Target, a DUF2442 domain-containing protein from Bacillota (possibly one domain of the full protein): MAKISYVATCADPEGGTLGTLLDIHFHNGQVLLLSLKSKQDDPDFLRLYRNGKLSFPETDGEGIYWRDGPRLSLSEVMEMARET

Starting antibody Fv: VH: DVQLQESGPGLVKPSQSLSLTCSVTGYSIKDDGDLNWIRQFPGNKLEWMGYIDFDGDTEYNPSLKNRVSITRDTSKNQFFLKLNSVTAEDTARYYCTRLYLFGFYWGQGTLVTVSA VL: DIVMTQSQKFMSTSVGDRVSITCKASQNIGKRLAWYQQKPGQSPKLLIYSASYLFTGVPDRFTGSGSGTDFTLTINNMKSEDLADYFCQQMRNYLFTFGAGTKLELK

Predicted starting complex, target first:
């Protein structure tokens, strides 16, 4: 199982409430662009968006989190990727 | 279109406080993004001073935290910079900026000179 | 503090050239880097975000590359309106810091 090396953000060309893709880079060199569309009604993600904090994800290698905010486990990330 | 416009005194005496207003048009400041103050010194060096988010939470540059405060008035769609105990080294062009999505959007900037 | 270093303060170029401006971070910032253009008498304007993504309305002759500590802004087919100061800025943490800038000048 490859661990997450770092995460960045970019604009979602398809739009959506959060307007953001996670640009996820794994230690094995793989890259995943993850839509946050499934979180468009999640109040924790809407707060991050309104505060300008959505663009500051962190990783511990096994998930993606925001300071004082939500966490996405690696299994949740993969589930979100399959749902699109 | 979103516009950010700085205003305030262009000249401040040493040891006094610098007070600036940023007037925002084109969106409501309670809706999104961080509102920041960034200054540009003679010689072009840029320094982030701090922000206030739409919840009213602030963070400041540690080099300035004892001197700087940022507040807002959402009913006027304005936010404010106060910098205490100024010296000539605080002479700079002061920008209000919006951190929106992925980067800073800048106002026009206002020059503040600190001189006796 | 994350120190952002732009080693070239000035670069001489000609219309039509390919120009590369570099920026180095004192620690790993992933892709959390923005590039700004500032023309004389104007405020900075966002060109590139997250190291390599073009901001809306920016000509596609601008490209950004790099990750970790070493970043490059490239202007393909340099035009006279591209003569400006260019600043990098880290977005890794909330203590935002900027490079000192690189001024493009005509030869």
């Amino acid at each position: 199982m490859a661990k997450i090396s770092y995460v960045a953000t970019c604009a979602d060309p398809e739009g959506g409430t959060l307007g953001t893709l996670l640009d996820i880079h794994f230690h094995n060199g793989q890259v995943l662009l993850l839509s946050l569309k499934s979180k468009q009604d999640d109040p924790d993600f809407l707060r991050l968006y309104r505060n300008g904090k959505l663009s500051f994800p962190e990783t511990d290698g096994e998930g993606i989190y925001w300071r004082d905010g939500p966490r996405l486990s690696l299994s949740e990330v993969m589930e979100m990727a399959r749902e699109t | 279109d979103v516009q950010l416009q700085e205003s305030g005194p262009g000249l401040v005496k040493p040891s006094q406080s610098l007070s600036l207003t940023c007037s925002v048009t084109g969106y409501s400041i309670k809706d999104d993004g961080d509102l920041n103050w960034i200054r540009q010194f003679p010689g072009n060096k840029l320094e982030w001073m701090g922000y206030i988010d739409f919840d009213g939470d602030t963070e400041y540059n540690p080099s300035l935290k004892n001197r700087v405060s940022i507040t807002r008035d959402t009913s006027k769609n304005q936010f404010f910079l106060k910098l205490n105990s100024v010296t000539a080294e605080d002479t700079a062009r002061y920008y209000c900026t919006r951190l929106y999505l992925f980067g800073f959007y800048w106002g026009q900037g206002t020059l503040v000179t600190v001189s006796a | 503090d994350i120190v952002m270093t732009q080693s070239q303060k000035f670069m001489s170029t000609s219309v039509g050239d390919r120009v590369s401006i570099t920026c180095k971070a004192s620690q790993n910032i992933g892709k959390r880097l923005a590039w700004y253009q500032q023309k004389p008498g104007q405020s900075p304007k966002l060109l590139i975000y997250s190291a390599s993504y073009l901001f809306t309305g920016v000509p596609d002759r601008f490209t950004g590359s790099g990750s970790g500590t070493d970043f490059t802004l490239t202007i393909n087919n340099m035009k006279s309106e591209d003569l400006a100061d260019y600043f990098c800025q880290q977005m890794r943490n909330y203590l935002f810091t900027f490079g000192a800038g690189t001024k493009l000048e005509l030869k």

Heavy and light chain residues are prefixed H: and L: and numbered sequentially along each chain; unprefixed residues belong to the target. All structures and outcomes here are model predictions, and none comes from an experiment.

The site spans a helical stretch from Arg47 to Asn51, loop residues including Lys53, Phe56 and Arg67, and strands carrying Tyr6 to Ala11 and Asp23. CDR-H1 and CDR-H2 meet the helix, while CDR-H3 and the light chain share the strands and the area around Phe56. Each round changes the running best, initially the starting Fv, and is compared with it.

## Round 1: L:Asn93

Changing L:asparagine 93 to leucine in CDR-L3 is predicted to be neutral. Neither side chain keeps a steady contact with the target, so the added hydrophobic surface apparently has nothing to cover. The starting design remains the running best.

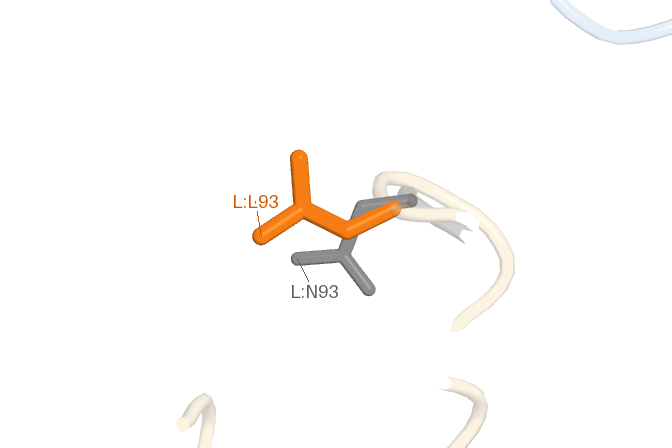
L:Asn93 to leucine, with the old side chain gray and the new one orange; target residues, blue in these close-ups, are too distant to appear here. Throughout, dashed lines are the polar contacts of just the one model drawn; the text follows the consensus of the predictions, so the two can differ.

## Round 2: L:Arg32

The substitution of L:arginine 32 to tyrosine in CDR-L1 is predicted to be deleterious. Arginine hydrogen-bonds to the backbone of Val7 and Pro57 and lies against Phe56 and Pro57. With tyrosine, the complex cannot be modelled reliably. A rigid ring with a lone hydroxyl probably cannot bridge the backbone groups that a long, flexible arginine reaches. Arginine stays.

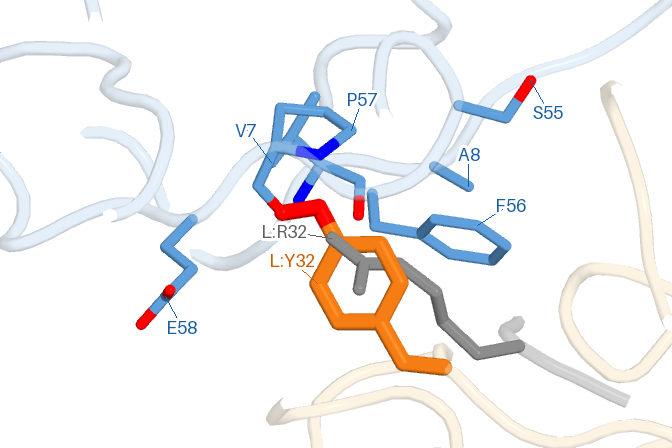
L:Arg32 to tyrosine, with target Val7, Phe56 and Pro57.

## Round 3: H:Phe102

In CDR-H3, H:phenylalanine 102 to serine is predicted to be strongly deleterious. The ring rests on the strand at Thr9, Cys10 and Ala11, and the serine variant has no dependable binding geometry. Such small target side chains leave room for a broad hydrophobic group, which serine presumably cannot replace. The variant is dropped.

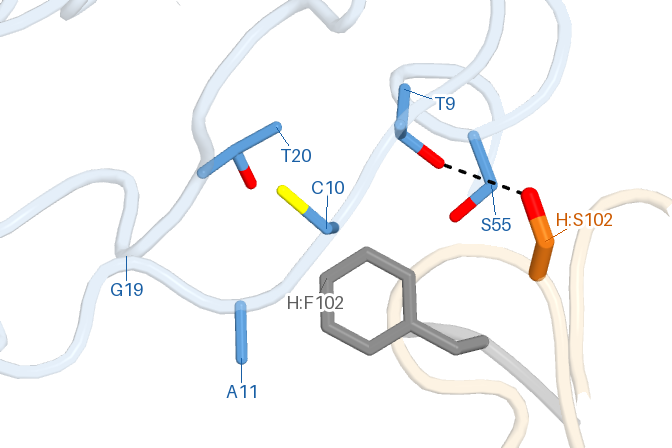
H:Phe102 to serine, with target Thr9, Cys10 and Ala11.

## Round 4: H:Phe102

Taking H:phenylalanine 102 to leucine is predicted to be strongly deleterious too. Leucine offers nonpolar surface to the same strand, yet the placement of the antibody is again uncertain. Together with serine, this suggests that the patch needs the reach or flat face of a ring as well as hydrophobicity. Phenylalanine is retained.

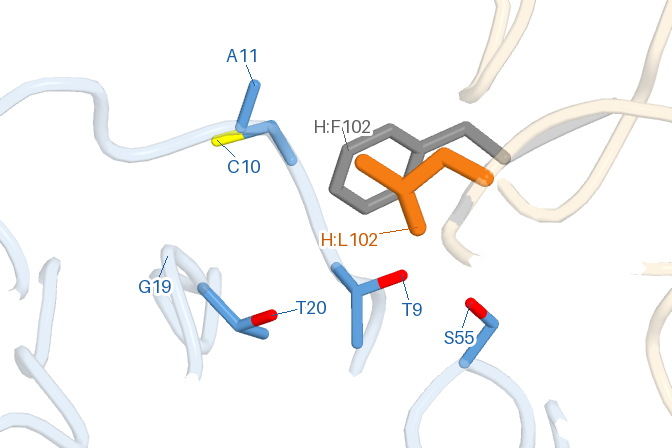
H:Phe102 to leucine, beside target Thr9, Cys10 and Ala11.

## Round 5: L:Tyr94

For L:tyrosine 94 to tryptophan in CDR-L3, the predicted effect is strongly deleterious. Tyrosine nestles against Lys53, Phe56 and Arg67, a good setting for an aromatic ring, which can pair with both cations and other rings. Tryptophan shares that chemistry but yields no trustworthy complex, perhaps because it is too wide for the space. It is discarded.

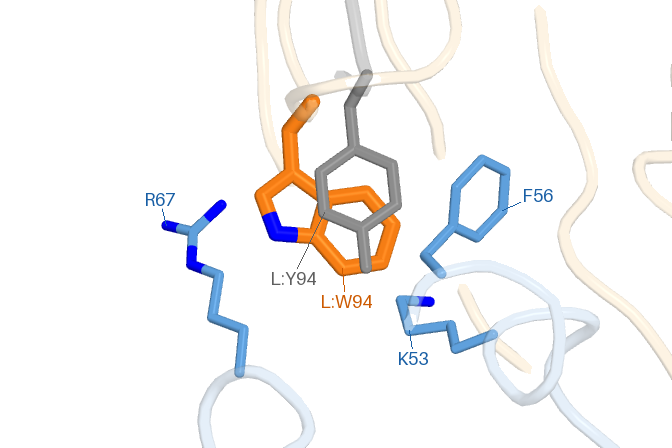
L:Tyr94 to tryptophan, with target Lys53, Phe56 and Arg67.

## Round 6: L:Tyr94

Switching L:tyrosine 94 to glutamate is predicted to be highly deleterious. An acid could in principle pair with Lys53 or Arg67, but no clear binding mode emerges. Charge complementarity seems a poor exchange for a ring that also covers Phe56, and the running best stands.

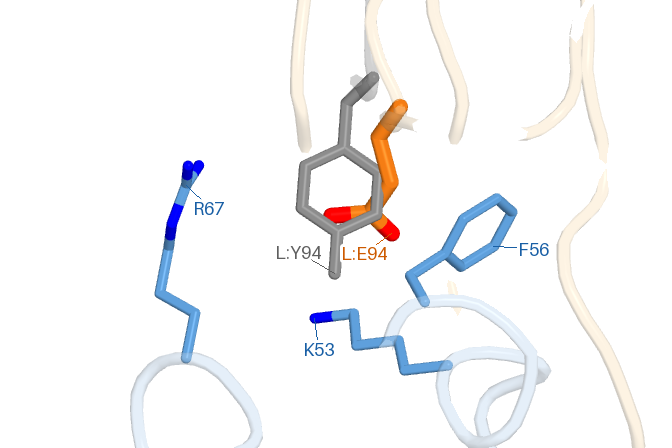
L:Tyr94 to glutamate, beside target Lys53, Phe56 and Arg67.

## Round 7: H:Phe54

A strongly deleterious effect is predicted for H:phenylalanine 54 to glutamine in CDR-H2. Phenylalanine leans on Arg50 and Asn51 of the helix, whereas the glutamine variant cannot be positioned with confidence. Although these target residues are polar, their flat end groups and carbon stems may favor a ring over another flexible amide. Phenylalanine stays.

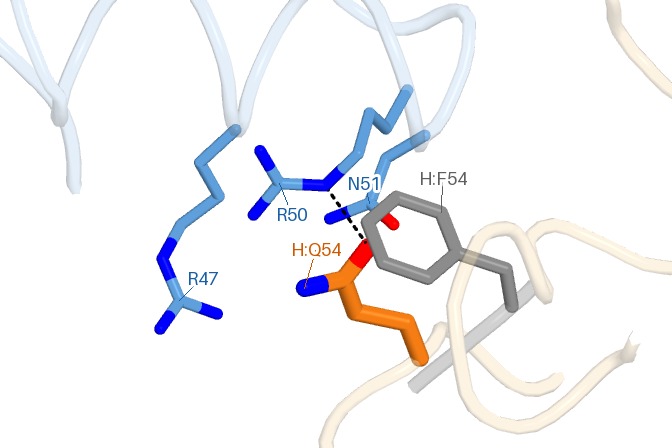
H:Phe54 to glutamine, with target Arg47, Arg50 and Asn51.

## Round 8: L:Tyr94

Changing L:tyrosine 94 to serine is predicted to be strongly deleterious. Serine keeps a hydroxyl but loses the ring that meets Lys53, Phe56 and Arg67, and the modelled complex is unreliable. With larger, acidic and smaller replacements all faring badly, the position appears to select for both aromatic character and size. Tyrosine is kept.

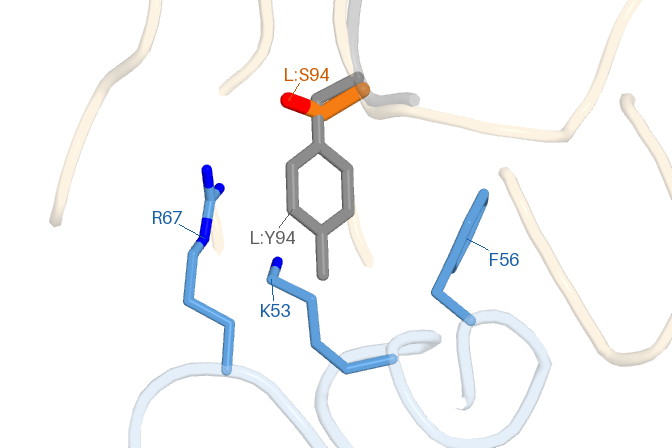
L:Tyr94 to serine, overlaid on the earlier design's pose with target Lys53, Phe56 and Arg67.

## Round 9: L:Asn93

The substitution of L:asparagine 93 to serine is predicted to be severely deleterious. Asparagine has no persistent target contact, yet serine leaves the docking uncertain. The contacts do not explain this. An effect on loop shape is conceivable, though leucine's neutrality argues against any need for the amide itself. Asparagine remains.

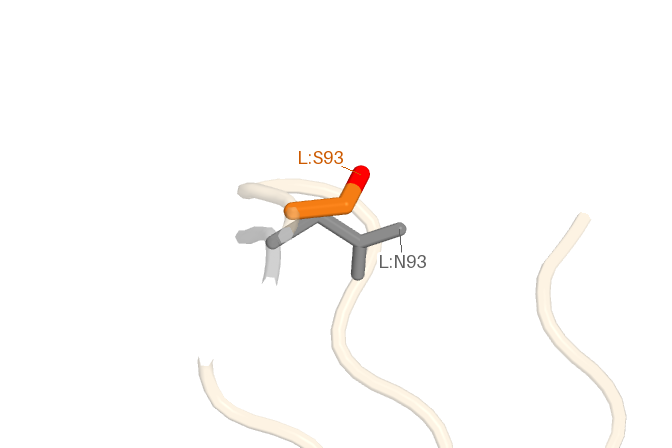
L:Asn93 to serine, with no target residue near enough to draw.

## Round 10: H:Gly33

In CDR-H1, H:glycine 33 to tyrosine is predicted to be deleterious. Glycine forms a backbone-to-backbone hydrogen bond with Arg50, and the tyrosine variant finds no convincing placement. A bulky side chain may obstruct this close approach or disfavor a backbone shape that glycine allows. The starting design is still the running best.

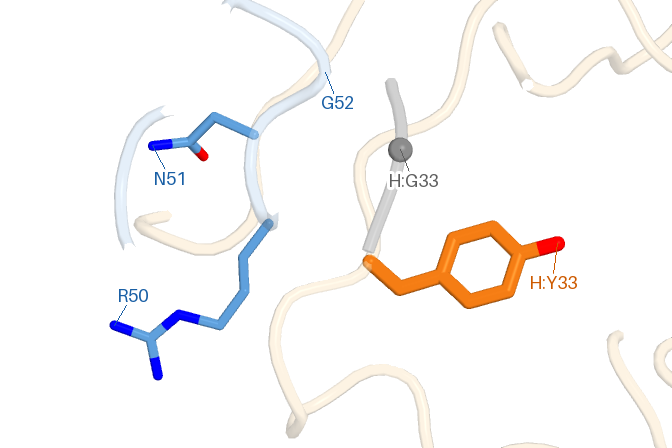
H:Gly33 to tyrosine, overlaid on the earlier design's pose with target Arg50, Asn51 and Gly52.

## Round 11: H:Asp32

Changing H:aspartate 32 to glutamate in CDR-H1 is predicted to be strongly beneficial. Both residues rest against Arg50, so the contacts alone do not account for the gain. The extra methylene might let the acid sit more comfortably along the arginine, but no new salt bridge is modelled. This variant becomes the running best.

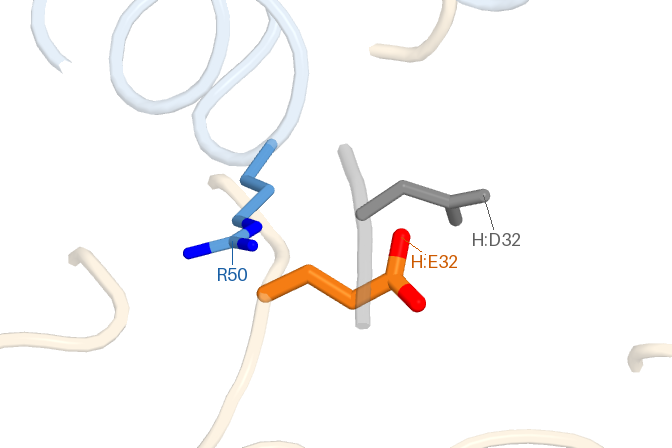
H:Asp32 to glutamate, with target Arg50.

## Round 12: H:Leu99

For H:leucine 99 to phenylalanine in CDR-H3, the prediction is beneficial. Leucine touches only Phe56, while phenylalanine keeps that contact and extends to Gly52 and Ser55. The larger ring probably fills the space along this target loop better and gives Phe56 an aromatic partner. It joins H:Glu32 in the running best.

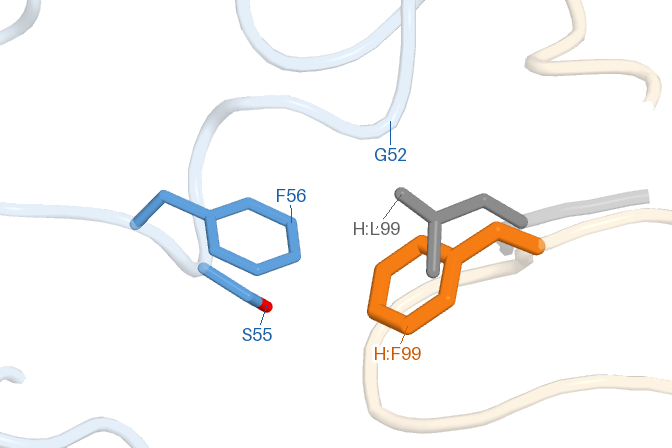
H:Leu99 to phenylalanine, with target Gly52, Ser55 and Phe56.

## Round 13: H:Phe99

Moving on from H:phenylalanine 99 to glutamine is predicted to be strongly deleterious. Glutamine still touches Phe56 and hydrogen-bonds to the Gly52 backbone, but the packing against Gly52 and Ser55 goes. Elsewhere, H:Tyr51 loses a hydrogen bond to Arg67, and H:Phe54 a backbone hydrogen bond to Asn51. The new polar contact seems unable to pay for the lost nonpolar fit, so phenylalanine stays.

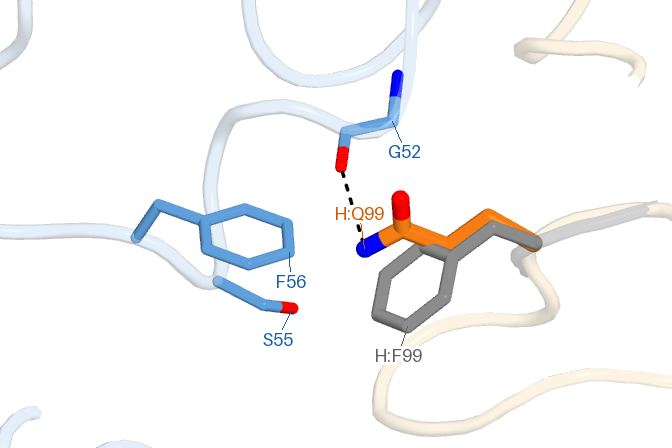
H:Phe99 to glutamine, beside target Gly52, Ser55 and Phe56.

## Round 14: L:Met91

In CDR-L3, L:methionine 91 to tyrosine is predicted to be highly deleterious. Both side chains contact Phe56, but with tyrosine here, L:Tyr94 comes away from Lys53 and Phe56, and the bond from H:Tyr51 to Arg67 disappears. The stiff ring likely crowds neighbors that flexible methionine accommodates. The substitution is rejected.

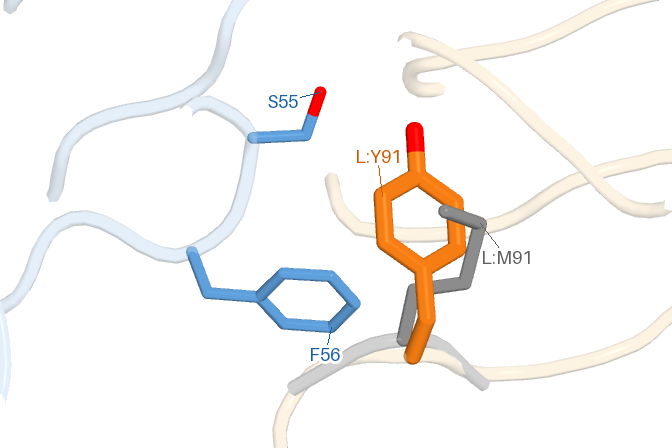
L:Met91 to tyrosine, with target Ser55 and Phe56.

## Round 15: L:Phe96

The change of L:phenylalanine 96 to glutamine, also in CDR-L3, is predicted to be deleterious. Phenylalanine sits against Phe56, which glutamine only grazes. L:Met91 also loses contact with Phe56, and H:Tyr51 its bond to Arg67. A polar side chain appears to loosen the hydrophobic cluster around this target ring. The running best is unchanged.

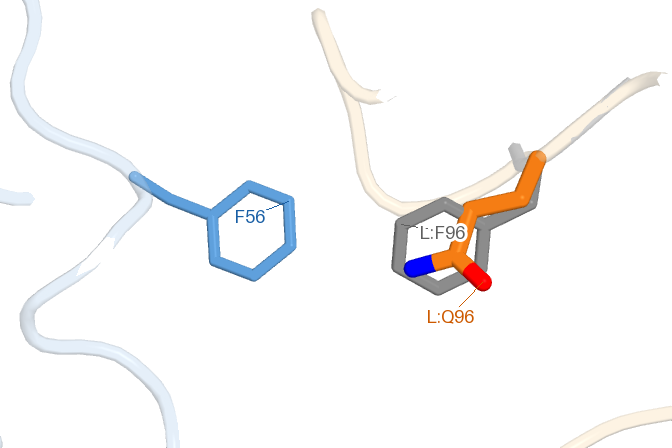
L:Phe96 to glutamine, with target Phe56.

## Round 16: L:Tyr49

A strongly deleterious outcome is predicted for L:tyrosine 49 to threonine, a framework substitution. Tyrosine covers Cys10 and hydrogen-bonds to the Ala11 backbone; with threonine, no reliable complex is obtained. Threonine has a hydroxyl too, but is probably too short for either job. Tyrosine is retained.

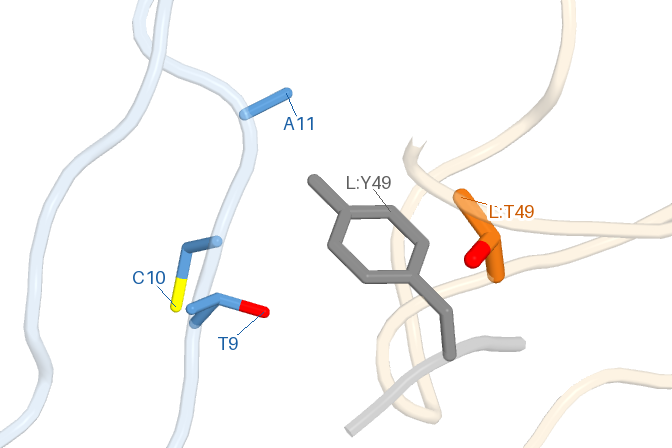
L:Tyr49 to threonine, with target Thr9, Cys10 and Ala11.

## Round 17: H:Asp34

Changing H:aspartate 34 to asparagine in CDR-H1 is predicted to be beneficial. Aspartate only brushes Asn51 and Gly52, whereas asparagine hydrogen-bonds to the Asn51 backbone. An amide can donate to a backbone carbonyl, which a charged carboxylate cannot, and this plausibly explains the gain. H:Tyr100 also settles against Tyr49. In exchange, H:Phe54 gives up its backbone bond to Asn51, and H:Phe99 its packing on Gly52 and Ser55. Asparagine is carried forward.

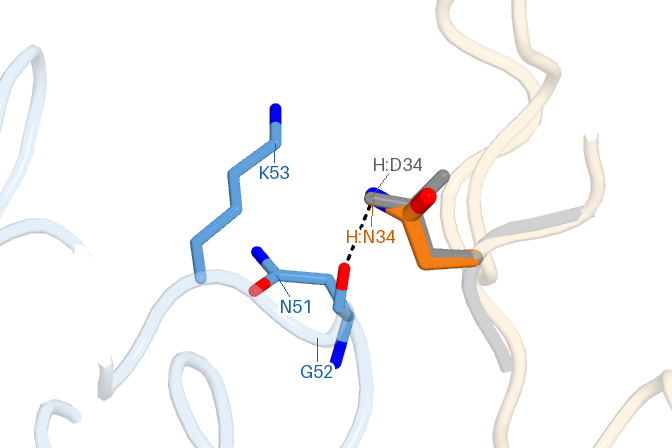
H:Asp34 to asparagine, with target Asn51, Gly52 and Lys53.

## What the predictions favor

The best design overall combines H:Glu32, H:Asn34 and H:Phe99 with the original light chain. It is predicted to be far better than the start, and its interface is modelled with confidence.

Final Fv: VH: DVQLQESGPGLVKPSQSLSLTCSVTGYSIKDEGNLNWIRQFPGNKLEWMGYIDFDGDTEYNPSLKNRVSITRDTSKNQFFLKLNSVTAEDTARYYCTRFYLFGFYWGQGTLVTVSA VL: DIVMTQSQKFMSTSVGDRVSITCKASQNIGKRLAWYQQKPGQSPKLLIYSASYLFTGVPDRFTGSGSGTDFTLTINNMKSEDLADYFCQQMRNYLFTFGAGTKLELK

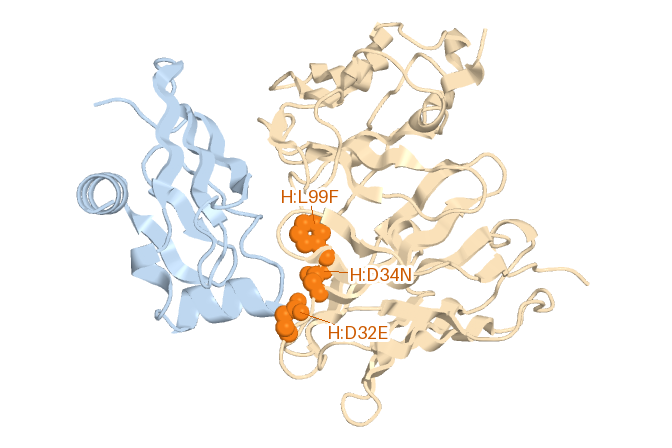
The final complex, with the target pale blue, the binder pale orange and side chains that differ from the start as orange spheres.

Around Phe56, the predictions favor closely fitted rings at H:Phe99, L:Tyr94 and L:Phe96, with L:Arg32 bridging the nearby backbone. The strand from Thr9 to Ala11 likewise suits aromatics, supplied by H:Phe102 and L:Tyr49. At the helix, the preferred set is glutamate at H:32, glycine at H:33, an amide at H:34 and a ring at H:54.

Salt bridges complete the modelled interface: H:Asp53 with Lys53, H:Asp55 with Arg47, H:Glu59 with Arg67 and L:Lys31 with Asp23. These positions are not varied, so their importance is untested.

The predictions disfavor trading the interface rings for smaller or polar side chains, replacing L:Arg32 with tyrosine, and adding bulk at H:33, L:91 or L:94. Even a position without steady contacts calls for care, since L:93 tolerates leucine but not serine.